Antibody Fv mutations against a Desulfurobacteriaceae cofactor biosynthesis domain

The binder covers the target's C-terminal helix, a largely hydrophobic patch on the neighboring strands, and an exposed strand edge with its adjoining loop. The target is a dinitrogenase iron-molybdenum cofactor biosynthesis domain-containing protein from Desulfurobacteriaceae, possibly just one domain of it.

Target sequence: MRIAVPVNEDNGLDSTICEHFGHAPYFAIIDVEGESINLSIFPNPAVEHAAGQIPRMLAEKGVNMIIASRMGEKAKLFFKQFGIEAVTGASGTLKDIISRITA

Starting Fv: VH: EVQLLESGGGVVQPGGSLRLSCAASGFWILFNKMNWVRQAPGRGLEWVSAIGALGGPTYYADSVKGRFTISRDNSKNTLYLQMNSLRAEDTAVYYCAKLFRIVFVMGQPVPNAYWGQGTLVTVSS VL: DIVMTQSPLSLPVTPGEPASISCRSSQSLLDSKGNNLLDWYLQKPGQSPQLLIYLASNRFSGVPDRFSGSGSGTDFTLKISRVEAEDVGVYYCMQDLELPVTFGQGTRLEIK

A model of the two together, with the target as the first chain:
Amino acid sequence: MRIAVPVNEDNGLDSTICEHFGHAPYFAIIDVEGESINLSIFPNPAVEHAAGQIPRMLAEKGVNMIIASRMGEKAKLFFKQFGIEAVTGASGTLKDIISRITA
Amino acid sequence: EVQLLESGGGVVQPGGSLRLSCAASGFWILFNKMNWVRQAPGRGLEWVSAIGALGGPTYYADSVKGRFTISRDNSKNTLYLQMNSLRAEDTAVYYCAKLFRIVFVMGQPVPNAYWGQGTLVTVSS
Amino acid sequence: DIVMTQSPLSLPVTPGEPASISCRSSQSLLDSKGNNLLDWYLQKPGQSPQLLIYLASNRFSGVPDRFSGSGSGTDFTLKISRVEAEDVGVYYCMQDLELPVTFGQGTRLEIK
């Protein structure tokens, strides 16, 4: 399972969730493999204007899910077309997100 | 803080139906194997059903197979147990539980387990 | 099904004295990684079960060090070095190596 999270910083577990995934300067990748959870963060290579650019980029990285603060219905449909499930309503840090996954 | 809150218990006649709910907070049920465990009055614990993490399978104790259905609604972070064709021996307190699992977060062990307060189901005529 | 057998089923104890509870499984609880998939729970009066010991011997967060678990394979023991009033309740061993998940019958610990 590979999960993407839009984040404002590359500060490990202290990175904060970016409210708008399309404007996120970074994406975090949370890899859930059996009982192991691992984190990596990379700069968002997408430019802020093309619908579908971010879903395609994440799908090419093998992402199965995006966890975000909010997301429009059109964006959710694009993610679904690339086999990426969207979970919305997230807030706080990556530590908070991982805690909600593992708790 | 983690909480599991069961509801939907009550009194029902044999052959009746009930649907139990378990509202989870502080974690996402989507990422966790979730269980129903019951305890008849004055008796021990009996595992009833489980649903696997993500898109994982469902499992049932032989005593409830074909009558009970476990499910979840990820958008509501809620676990369900649909109970049909209820019998007197189904009378119990029903607990929603995340049974023990150890997870390694960045190589560090994180053991966890959580139980709800339980909801009483009474099957009597 | 893996049968879990506890003894004793009733355990009256004088405060400050030790207590010991046995759990035996009908087959080995060792997994392929060498872990014993045996957990101990306490159910205090009027409460839901709470985890005490995981993987046979590890204390869960917040559990006092007077509780200890030991054993391997098919024979397991929970010990309380000095019983206190808040330790009253029913103790269960549980296995989750194979489905169905099974519990011991419970050991009721009471203060004499």
């Amino acid at each position: 399972m590979r999960i993407a999270v839009p984040v404002n910083e590359d500060n490990g577990l202290d990175s904060t969730i970016c409210e708008h995934f399309g404007h996120a300067p970074y994406f975090a990748i949370i890899d859930v493999e059996g009982e192991s959870i691992n984190l990596s963060i990379f700069p968002n290579p997408a430019v802020e204007h093309a619908a579908g650019q971010i879903p395609r980029m994440l799908a090419e990285k093998g992402v199965n899910m995006i966890i975000a603060s909010r997301m429009g219905e059109k964006a959710k449909l694009f993610f679904k077309q690339f086999g990426i499930e969207a979970v919305t309503g997230a807030s706080g840090t990556l530590k908070d997100i991982i805690s909600r996954i593992t708790a | 803080e983690v909480q599991l809150l069961e509801s939907g218990g009550g009194v029902v006649q044999p052959g009746g139906s009930l649907r139990l709910s378990c509202a989870a907070s502080g974690f996402w049920i989507l990422f966790n194997k979730m269980n129903w465990v019951r305890q008849a009055p004055g008796r021990g614990l009996e595992w009833v059903s489980a649903i696997g993490a993500l898109g994982g399978p469902t499992y049932y104790a032989d005593s409830v197979k074909g009558r009970f259905t476990i499910s979840r609604d990820n958008s509501k972070n809620t676990l369900y147990l649909q109970m049909n064709s209820l019998r007197a021996e189904d009378t119990a307190v029903y607990y929603c539980a995340k049974l023990f699992r150890i997870v390694f977060v960045m190589g560090q062990p994180v053991p966890n387990a959580y139980w709800g307060q339980g909801t009483l189901v009474t099957v009597s005529s | 099904d893996i049968v879990m057998t506890q003894s004793p089923l009733s355990l009256p104890v004088t405060p400050g004295e030790p207590a010991s509870i046995s759990c035996r499984s009908s087959q080995s609880l060792l997994d392929s990684k060498g872990n014993n998939l045996l957990d101990w729970y306490l159910q205090k009066p009027g409460q839901s079960p709470q985890l005490l010991i995981y993987l046979a011997s590890n204390r869960f967060s917040g559990v006092p060090d007077r509780f200890s678990g030991s054993g391997s394979g098919t024979d397991f023991t929970l010990k309380i070095s000095r019983v206190e009033a808040e330790d009253v309740g029913v103790y269960y061993c549980m296995q989750d190596l194979e489905l169905p998940v099974t519990f011991g019958q419970g050991t009721r610990l009471e203060i004499k």

All structures and effects here come from a prediction model, with nothing measured in the lab. Binder residues carry H: or L: for the heavy or light chain, and target residues have no prefix. Numbering runs sequentially along each chain rather than by an antibody scheme. Each candidate is built on and compared with the parent, the best design so far.

At the start, CDR-H1 lies across the helix and the patch, with H:Trp28 against Ile67, Ile97, Arg100 and Ile101. CDR-H3 pairs its backbone with Glu35 and Ile37 and also reaches the target's last residues, Thr102 and Ala103.

1. H:Y114H, at the end of CDR-H3, comes out ahead in the prediction. The tyrosine rests against Ala103, whereas the smaller histidine only grazes it. A compact polar ring may suit the exposed chain end, but the contacts do not explain the gain. This candidate becomes the parent.

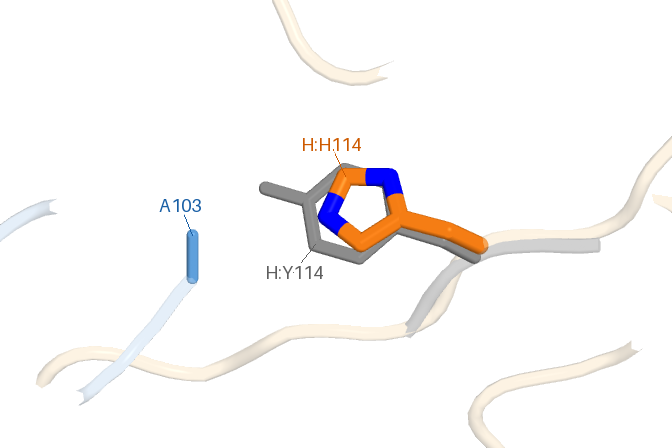
H:Y114H beside Ala103, with the old side chain gray, the new one orange and the target's residues blue. These views use one predicted model apiece and draw its polar contacts as dashes; the text follows the consensus of the predictions, so the two can differ.

2. H:L30F, in CDR-H1, leaves the prediction about level. Leucine skims Met65 and Val87, and phenylalanine settles more firmly against Met65. An aromatic ring is a reasonable partner for methionine, but the closer contact brings no advantage here, and the parent stays.

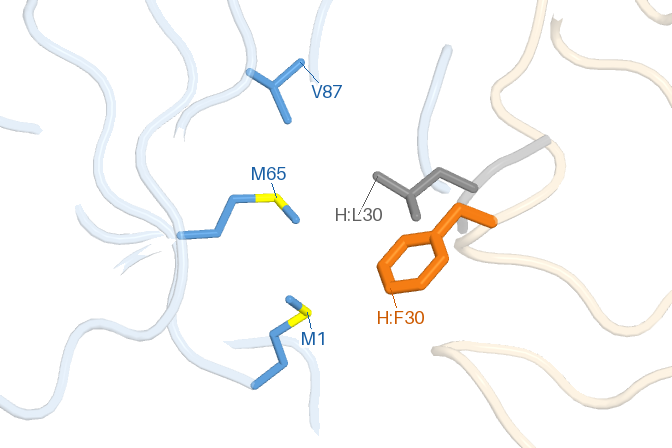
H:L30F with Met1, Met65 and Val87.

3. H:F27L, H:L54Y and H:F104Y, one in each heavy-chain CDR, together make no clear difference to the model. H:Leu27 keeps Ala103 but loses Arg100, H:Tyr54 meets Met1 as leucine does, and H:Tyr104 preserves the backbone hydrogen bonds to Glu35 and Ile37. H:Arg101 gains a bond to the Gly34 backbone. These swaps between bulky, uncharged residues seem tolerated as a set, but none is kept.

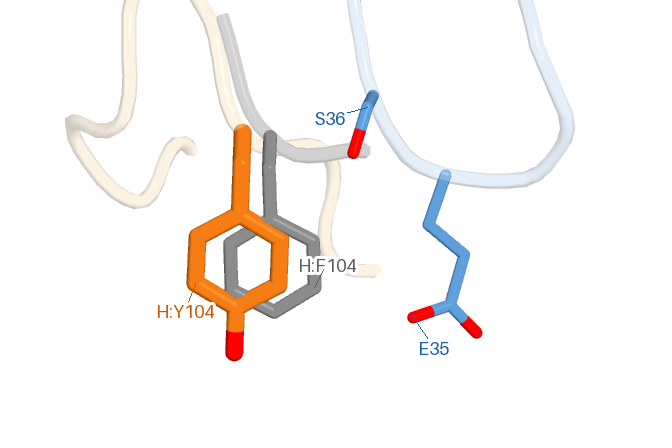
H:F104Y with Glu35 and Ser36.

4. H:N112T, in CDR-H3, comes out even with the parent. Asparagine hydrogen-bonds to the Thr102 backbone and lies against Ala103, while threonine retains only the Ala103 contact. That hydrogen bond therefore looks dispensable. The parent is unchanged.

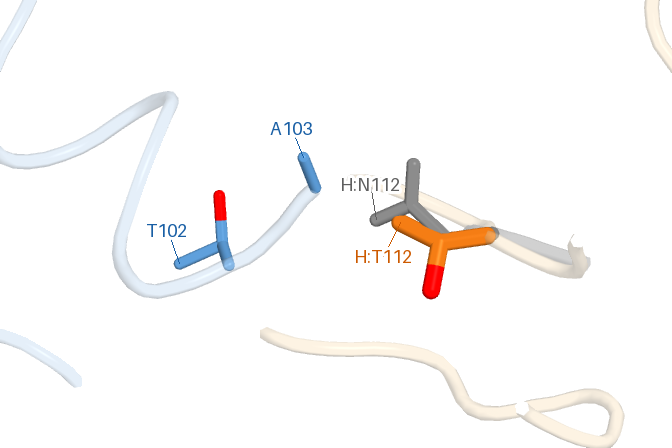
H:N112T with Thr102 and Ala103.

5. H:F27E, in CDR-H1, is far less likely to bind, by the model. Phenylalanine covers Arg100 and Ala103, but glutamate touches only Ala103 and forms no salt bridge with the arginine. Leucine also loses Arg100 in candidate 3, without a net penalty, so the likelier problem is a negative charge replacing a hydrophobic group beside the target's C-terminus. The mutation is dropped.

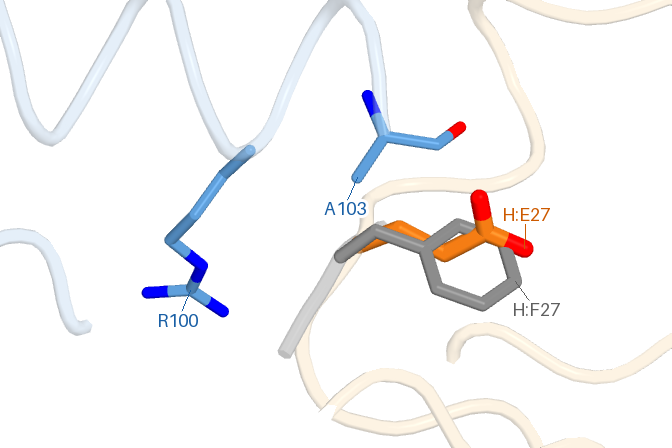
H:F27E with Arg100 and Ala103.

6. H:K98V and H:H114I, at the two ends of CDR-H3, are neutral together in the prediction. Valine gives up the lysine's hydrogen bonds to the Thr102 and Ala103 backbone and holds no lasting contact. Isoleucine sits closer to Ala103 than histidine does, and H:Asn112 gains a bond to that residue's backbone. The gains may offset the losses, and the parent stands.

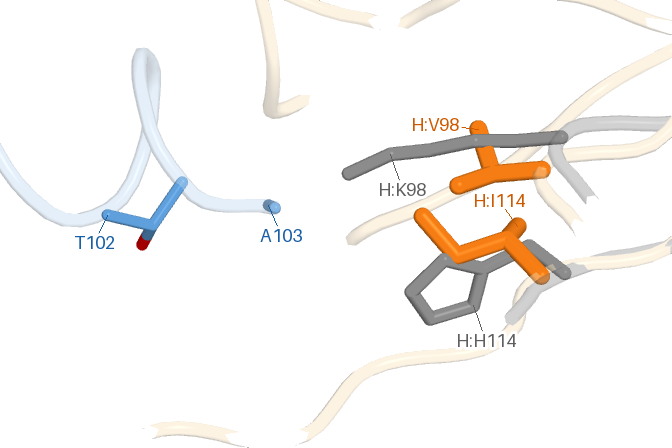
H:K98V and H:H114I with Thr102 and Ala103.

7. H:F104M, in CDR-H3, falls behind in the prediction. The backbone bonds to Glu35 and Ile37 survive, and methionine adds a contact with Ser36, so no missing contact explains the drop. A rigid ring may support this loop better than a flexible chain, which would fit the tolerance of tyrosine in candidate 3. Phenylalanine stays.

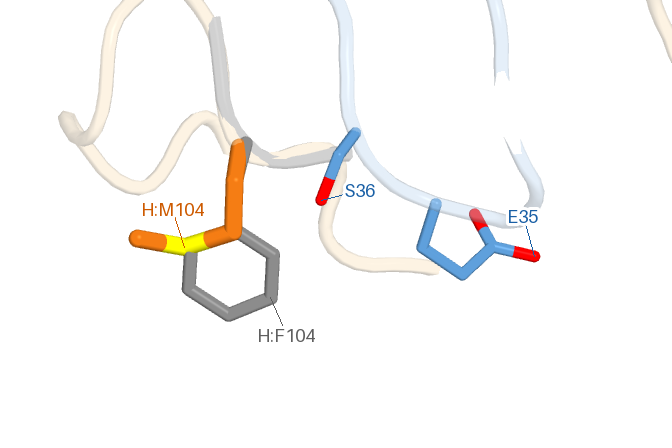
H:F104M with Glu35 and Ser36.

8. H:F27T and H:F31T in CDR-H1, with H:K98Y in CDR-H3, come out far behind in the prediction. The threonines add hydrogen bonds to the Arg100 and Ile101 backbone, and tyrosine keeps the bonds made by lysine. However, position 31 no longer reaches Ile3, and H:Trp28 and H:Asn32 lose their own bonds to Arg100 and Ile101. Small polar groups seem a poor exchange for two rings on this hydrophobic surface, though the three effects cannot be separated. All are discarded.

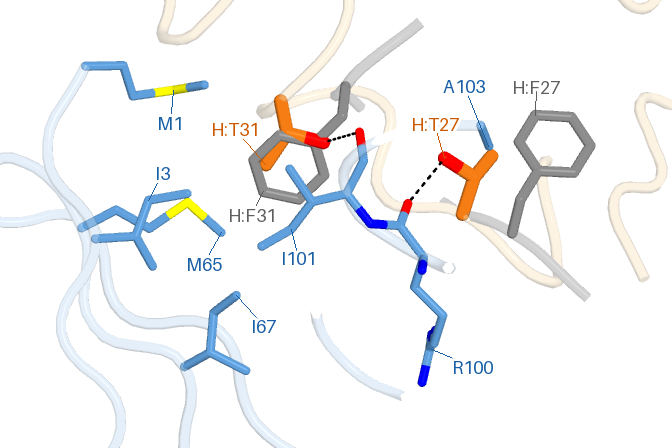
H:F31T and H:F27T with Met1, Ile3, Met65, Ile67, Arg100, Ile101 and Ala103.

9. H:G26V and H:L30E in CDR-H1, with H:V105F in CDR-H3, leave the design much less likely to bind, by the model. Position 26 still just brushes Arg100 and Ala103. H:Phe105 adds Leu13 and Leu39 to valine's contacts with Ile37 and Ile98, while H:Glu30 loses Val87 and stays near Met65. A charge beside the hydrophobic patch is a plausible cost, as are lost glycine flexibility and crowding by the new ring. The parent is retained.

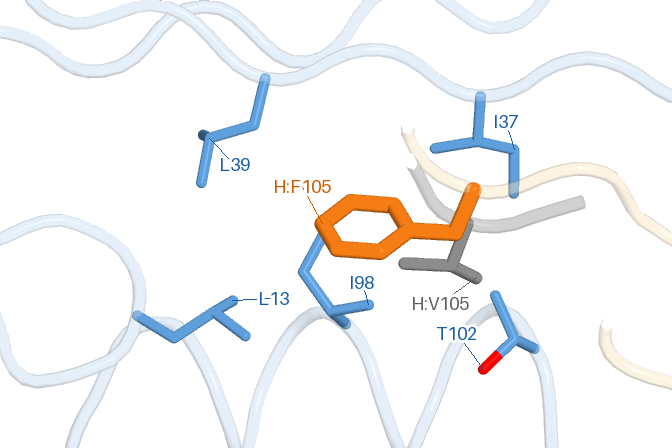
H:V105F with Leu13, Ile37, Leu39, Ile98 and Thr102.

10. H:F31G, H:L54I and H:R101G, spread over the three heavy-chain CDRs, fall far behind in the prediction. The model cannot place the binder with confidence, so the new contacts are unknown. In the parent, H:Phe31 covers Ile3, Met65 and Ile101, H:Leu54 meets Met1, and H:Arg101 has no consistent partner. Removing the ring without a replacement could leave the patch bare, and two glycines could loosen the loops. None carries forward.

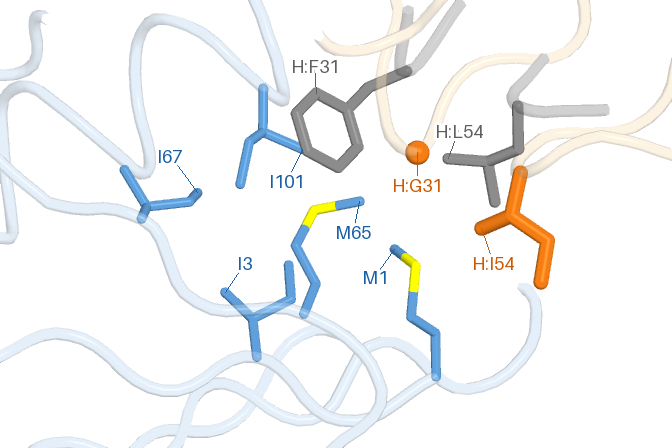
H:F31G and H:L54I with Met1, Ile3, Met65, Ile67 and Ile101.

11. H:I102Y, in CDR-H3, makes binding far less likely, by the model. Isoleucine has only a glancing contact with Glu35, yet with tyrosine no reliable binding pose emerges. So light a contact does not explain the loss, although a broad ring might disturb the loop's shape. The parent stays.

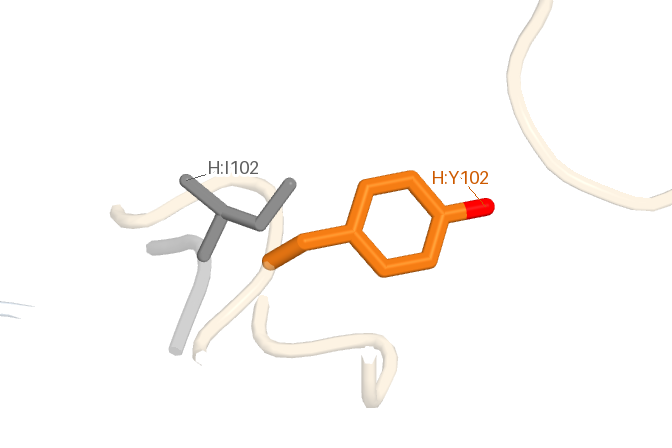
H:I102Y, with no target residue close enough to be drawn.

12. H:I102R and H:N112T, both in CDR-H3, come out ahead in the prediction. Arginine turns the faint contact with Glu35 into a salt bridge, and neighboring H:Val103 now leans on Glu35 too. Threonine here keeps both the Thr102 backbone bond and the Ala103 contact. Since H:N112T alone is neutral on the same parent, the arginine probably supplies the gain by pairing with the exposed acid. Both mutations enter the new parent.

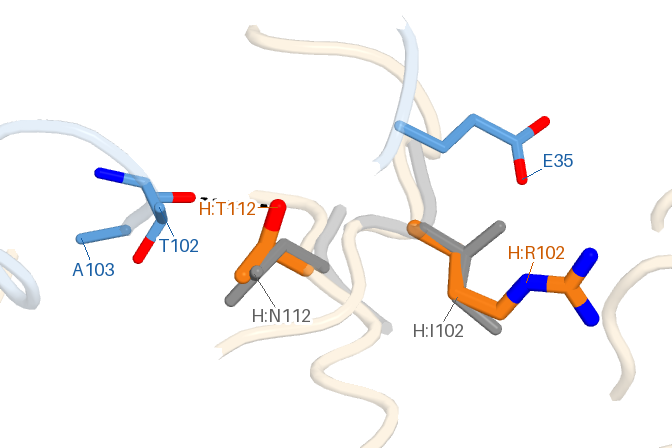
H:N112T and H:I102R with Glu35, Thr102 and Ala103.

13. H:F31W in CDR-H1, with H:K98N and H:F104Y in CDR-H3, lands far behind in the prediction. The model finds no dependable arrangement for the complex. Tryptophan may be too large for the space that phenylalanine fills among Ile3, Met65, Ile67 and Ile101, and asparagine may be too short to reach the chain end as lysine does. H:F104Y, tolerated in candidate 3, is a weaker suspect. The set is dropped.

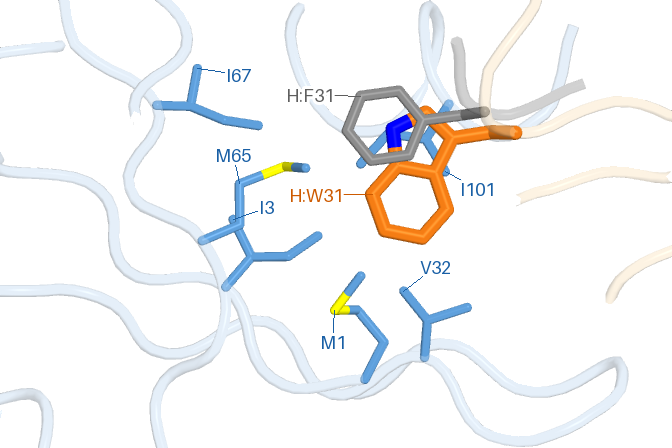
H:F31W with Met1, Ile3, Val32, Met65, Ile67 and Ile101.

14. H:F31L in CDR-H1 and H:R102K in CDR-H3 give a design much less likely to bind, by the model. Leucine keeps Ile3 and Ile101 and gains Met1, but loses Met65 and Ile67, with H:Leu30 picking up only Met65. Lysine retains the positive charge without forming the Glu35 salt bridge, perhaps because it lacks arginine's reach and broad bonding group. Either loss could matter, and the parent remains.

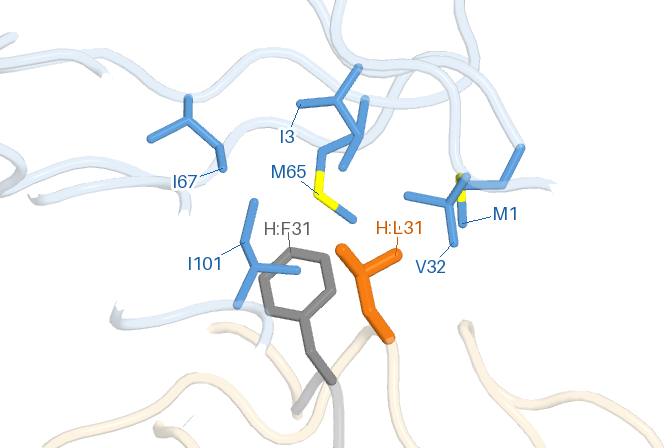
H:F31L with Met1, Ile3, Val32, Met65, Ile67 and Ile101.

15. H:N32I in CDR-H1 and H:F104L in CDR-H3 trail the parent by a wide margin in the prediction. Isoleucine cannot make asparagine's hydrogen bond to the Ile101 backbone. Leucine, like methionine earlier, keeps the backbone pairing and adds Ser36. Elsewhere, H:Leu30 gains Met65, but H:Phe31 loses Ile67, H:Lys98 loses its Thr102 bond, and the H:Arg102 salt bridge breaks. The spread of losses suggests that both loops shift, and neither mutation is kept.

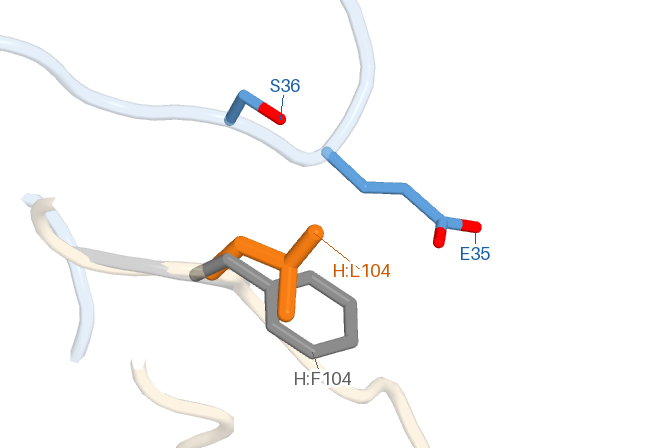
H:F104L with Glu35 and Ser36.

16. H:L30F, H:F31A and H:N32H, consecutive in CDR-H1, are together more likely to bind, by the model. H:Phe30 spreads over Met1, Ile3, Met65, Ile67 and Val87, while H:Ala31 largely withdraws and histidine preserves the Ile101 backbone bond. H:L30F alone is neutral in candidate 2, so alanine plausibly makes room for the ring to take over the patch. H:Leu54 gains Asn64, framework H:Asn74 bonds to Glu85, and H:Arg101 bonds to the Gly34 backbone. Against that, H:Phe27 loses Arg100, H:Lys98 sits less snugly against Ala103, and H:Met106 loses its backbone bond to Ile37. All three mutations pass into the new parent.

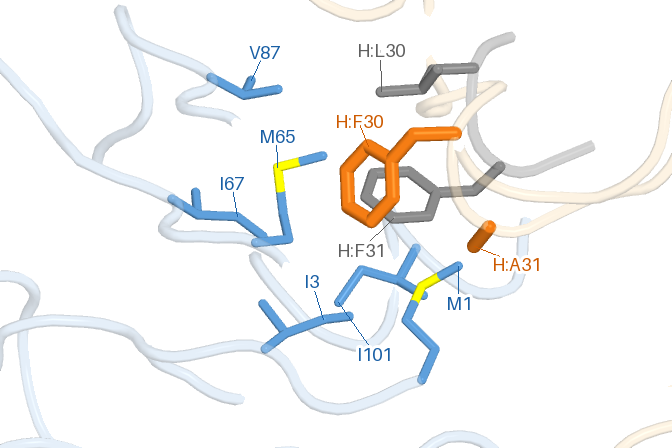
H:L30F and H:F31A with Met1, Ile3, Met65, Ile67, Val87 and Ile101.

17. H:K33E, H:Q108N and L:L37R, in CDR-H1, CDR-H3 and CDR-L1 respectively, leave the prediction essentially unchanged. None of these positions holds a persistent target contact before or after, which probably explains why even a charge reversal is tolerated. H:His32 gains a contact with Thr102, but the parent stays.

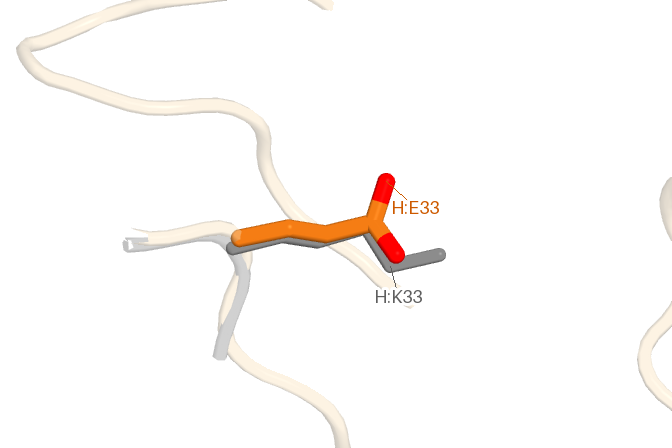
H:K33E, with no target residue close enough to be drawn.

18. H:H114Y, restoring the starting residue at the end of CDR-H3, comes out behind in the prediction. In this parent, histidine both touches Ala103 and hydrogen-bonds to its backbone, while tyrosine only touches it. The lost bond may explain the drop, although histidine is also preferred in candidate 1 without that bond. Histidine is retained.

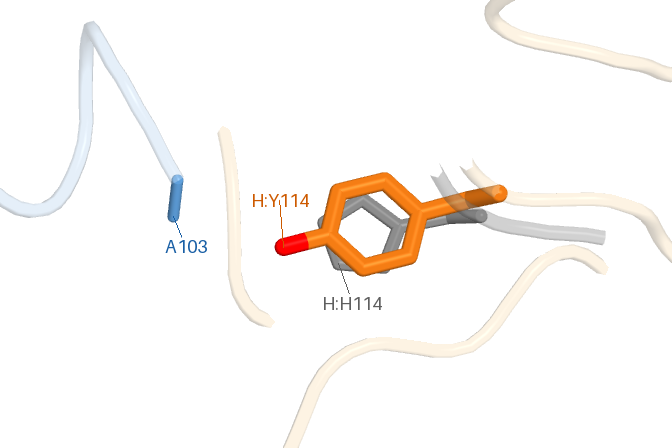
H:H114Y beside Ala103.

The best design is candidate 16, which carries H:L30F, H:F31A, H:N32H, H:I102R, H:N112T and H:Y114H. It comes out far ahead of the start in the prediction, and its interface is modelled with confidence.

Final Fv: VH: EVQLLESGGGVVQPGGSLRLSCAASGFWIFAHKMNWVRQAPGRGLEWVSAIGALGGPTYYADSVKGRFTISRDNSKNTLYLQMNSLRAEDTAVYYCAKLFRRVFVMGQPVPTAHWGQGTLVTVSS VL: DIVMTQSPLSLPVTPGEPASISCRSSQSLLDSKGNNLLDWYLQKPGQSPQLLIYLASNRFSGVPDRFSGSGSGTDFTLKISRVEAEDVGVYYCMQDLELPVTFGQGTRLEIK

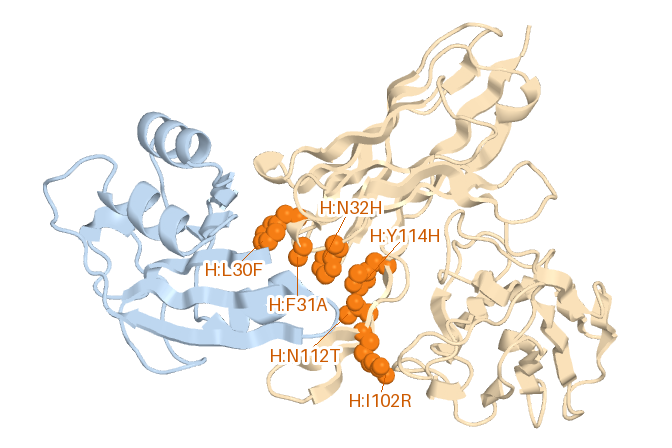
The whole final complex, with the target pale blue, the binder pale orange and side chains that differ from the start as orange spheres.

On the hydrophobic patch around Ile3, Met65 and Ile67, the predictions favor one well-seated phenylalanine, best supplied by H:Phe30 with a small H:Ala31 beside it. Every candidate that replaces H:Phe31 without supplying that ring falls far behind, though each has other mutations too. H:Trp28 anchors the adjoining helix but is never varied.

At the helix end, the predictions favor a hydrophobic residue at H:27, a hydrogen-bond donor at H:32 for the Ile101 backbone, and histidine over tyrosine at H:114. H:Lys98 bonds to the last two target residues but can be traded away alongside H:H114I, and H:112 accepts asparagine or threonine.

At the strand edge, they favor backbone pairing through an aromatic H:104 and arginine at H:102 facing Glu35, which also forms a salt bridge with L:Lys33 in the final model. They weigh against glutamate at H:27, tyrosine at H:102 and methionine at H:104. On the weaker evidence of combined mutations, they also disfavor glutamate at H:30, isoleucine at H:32, lysine at H:102 and leucine at H:104.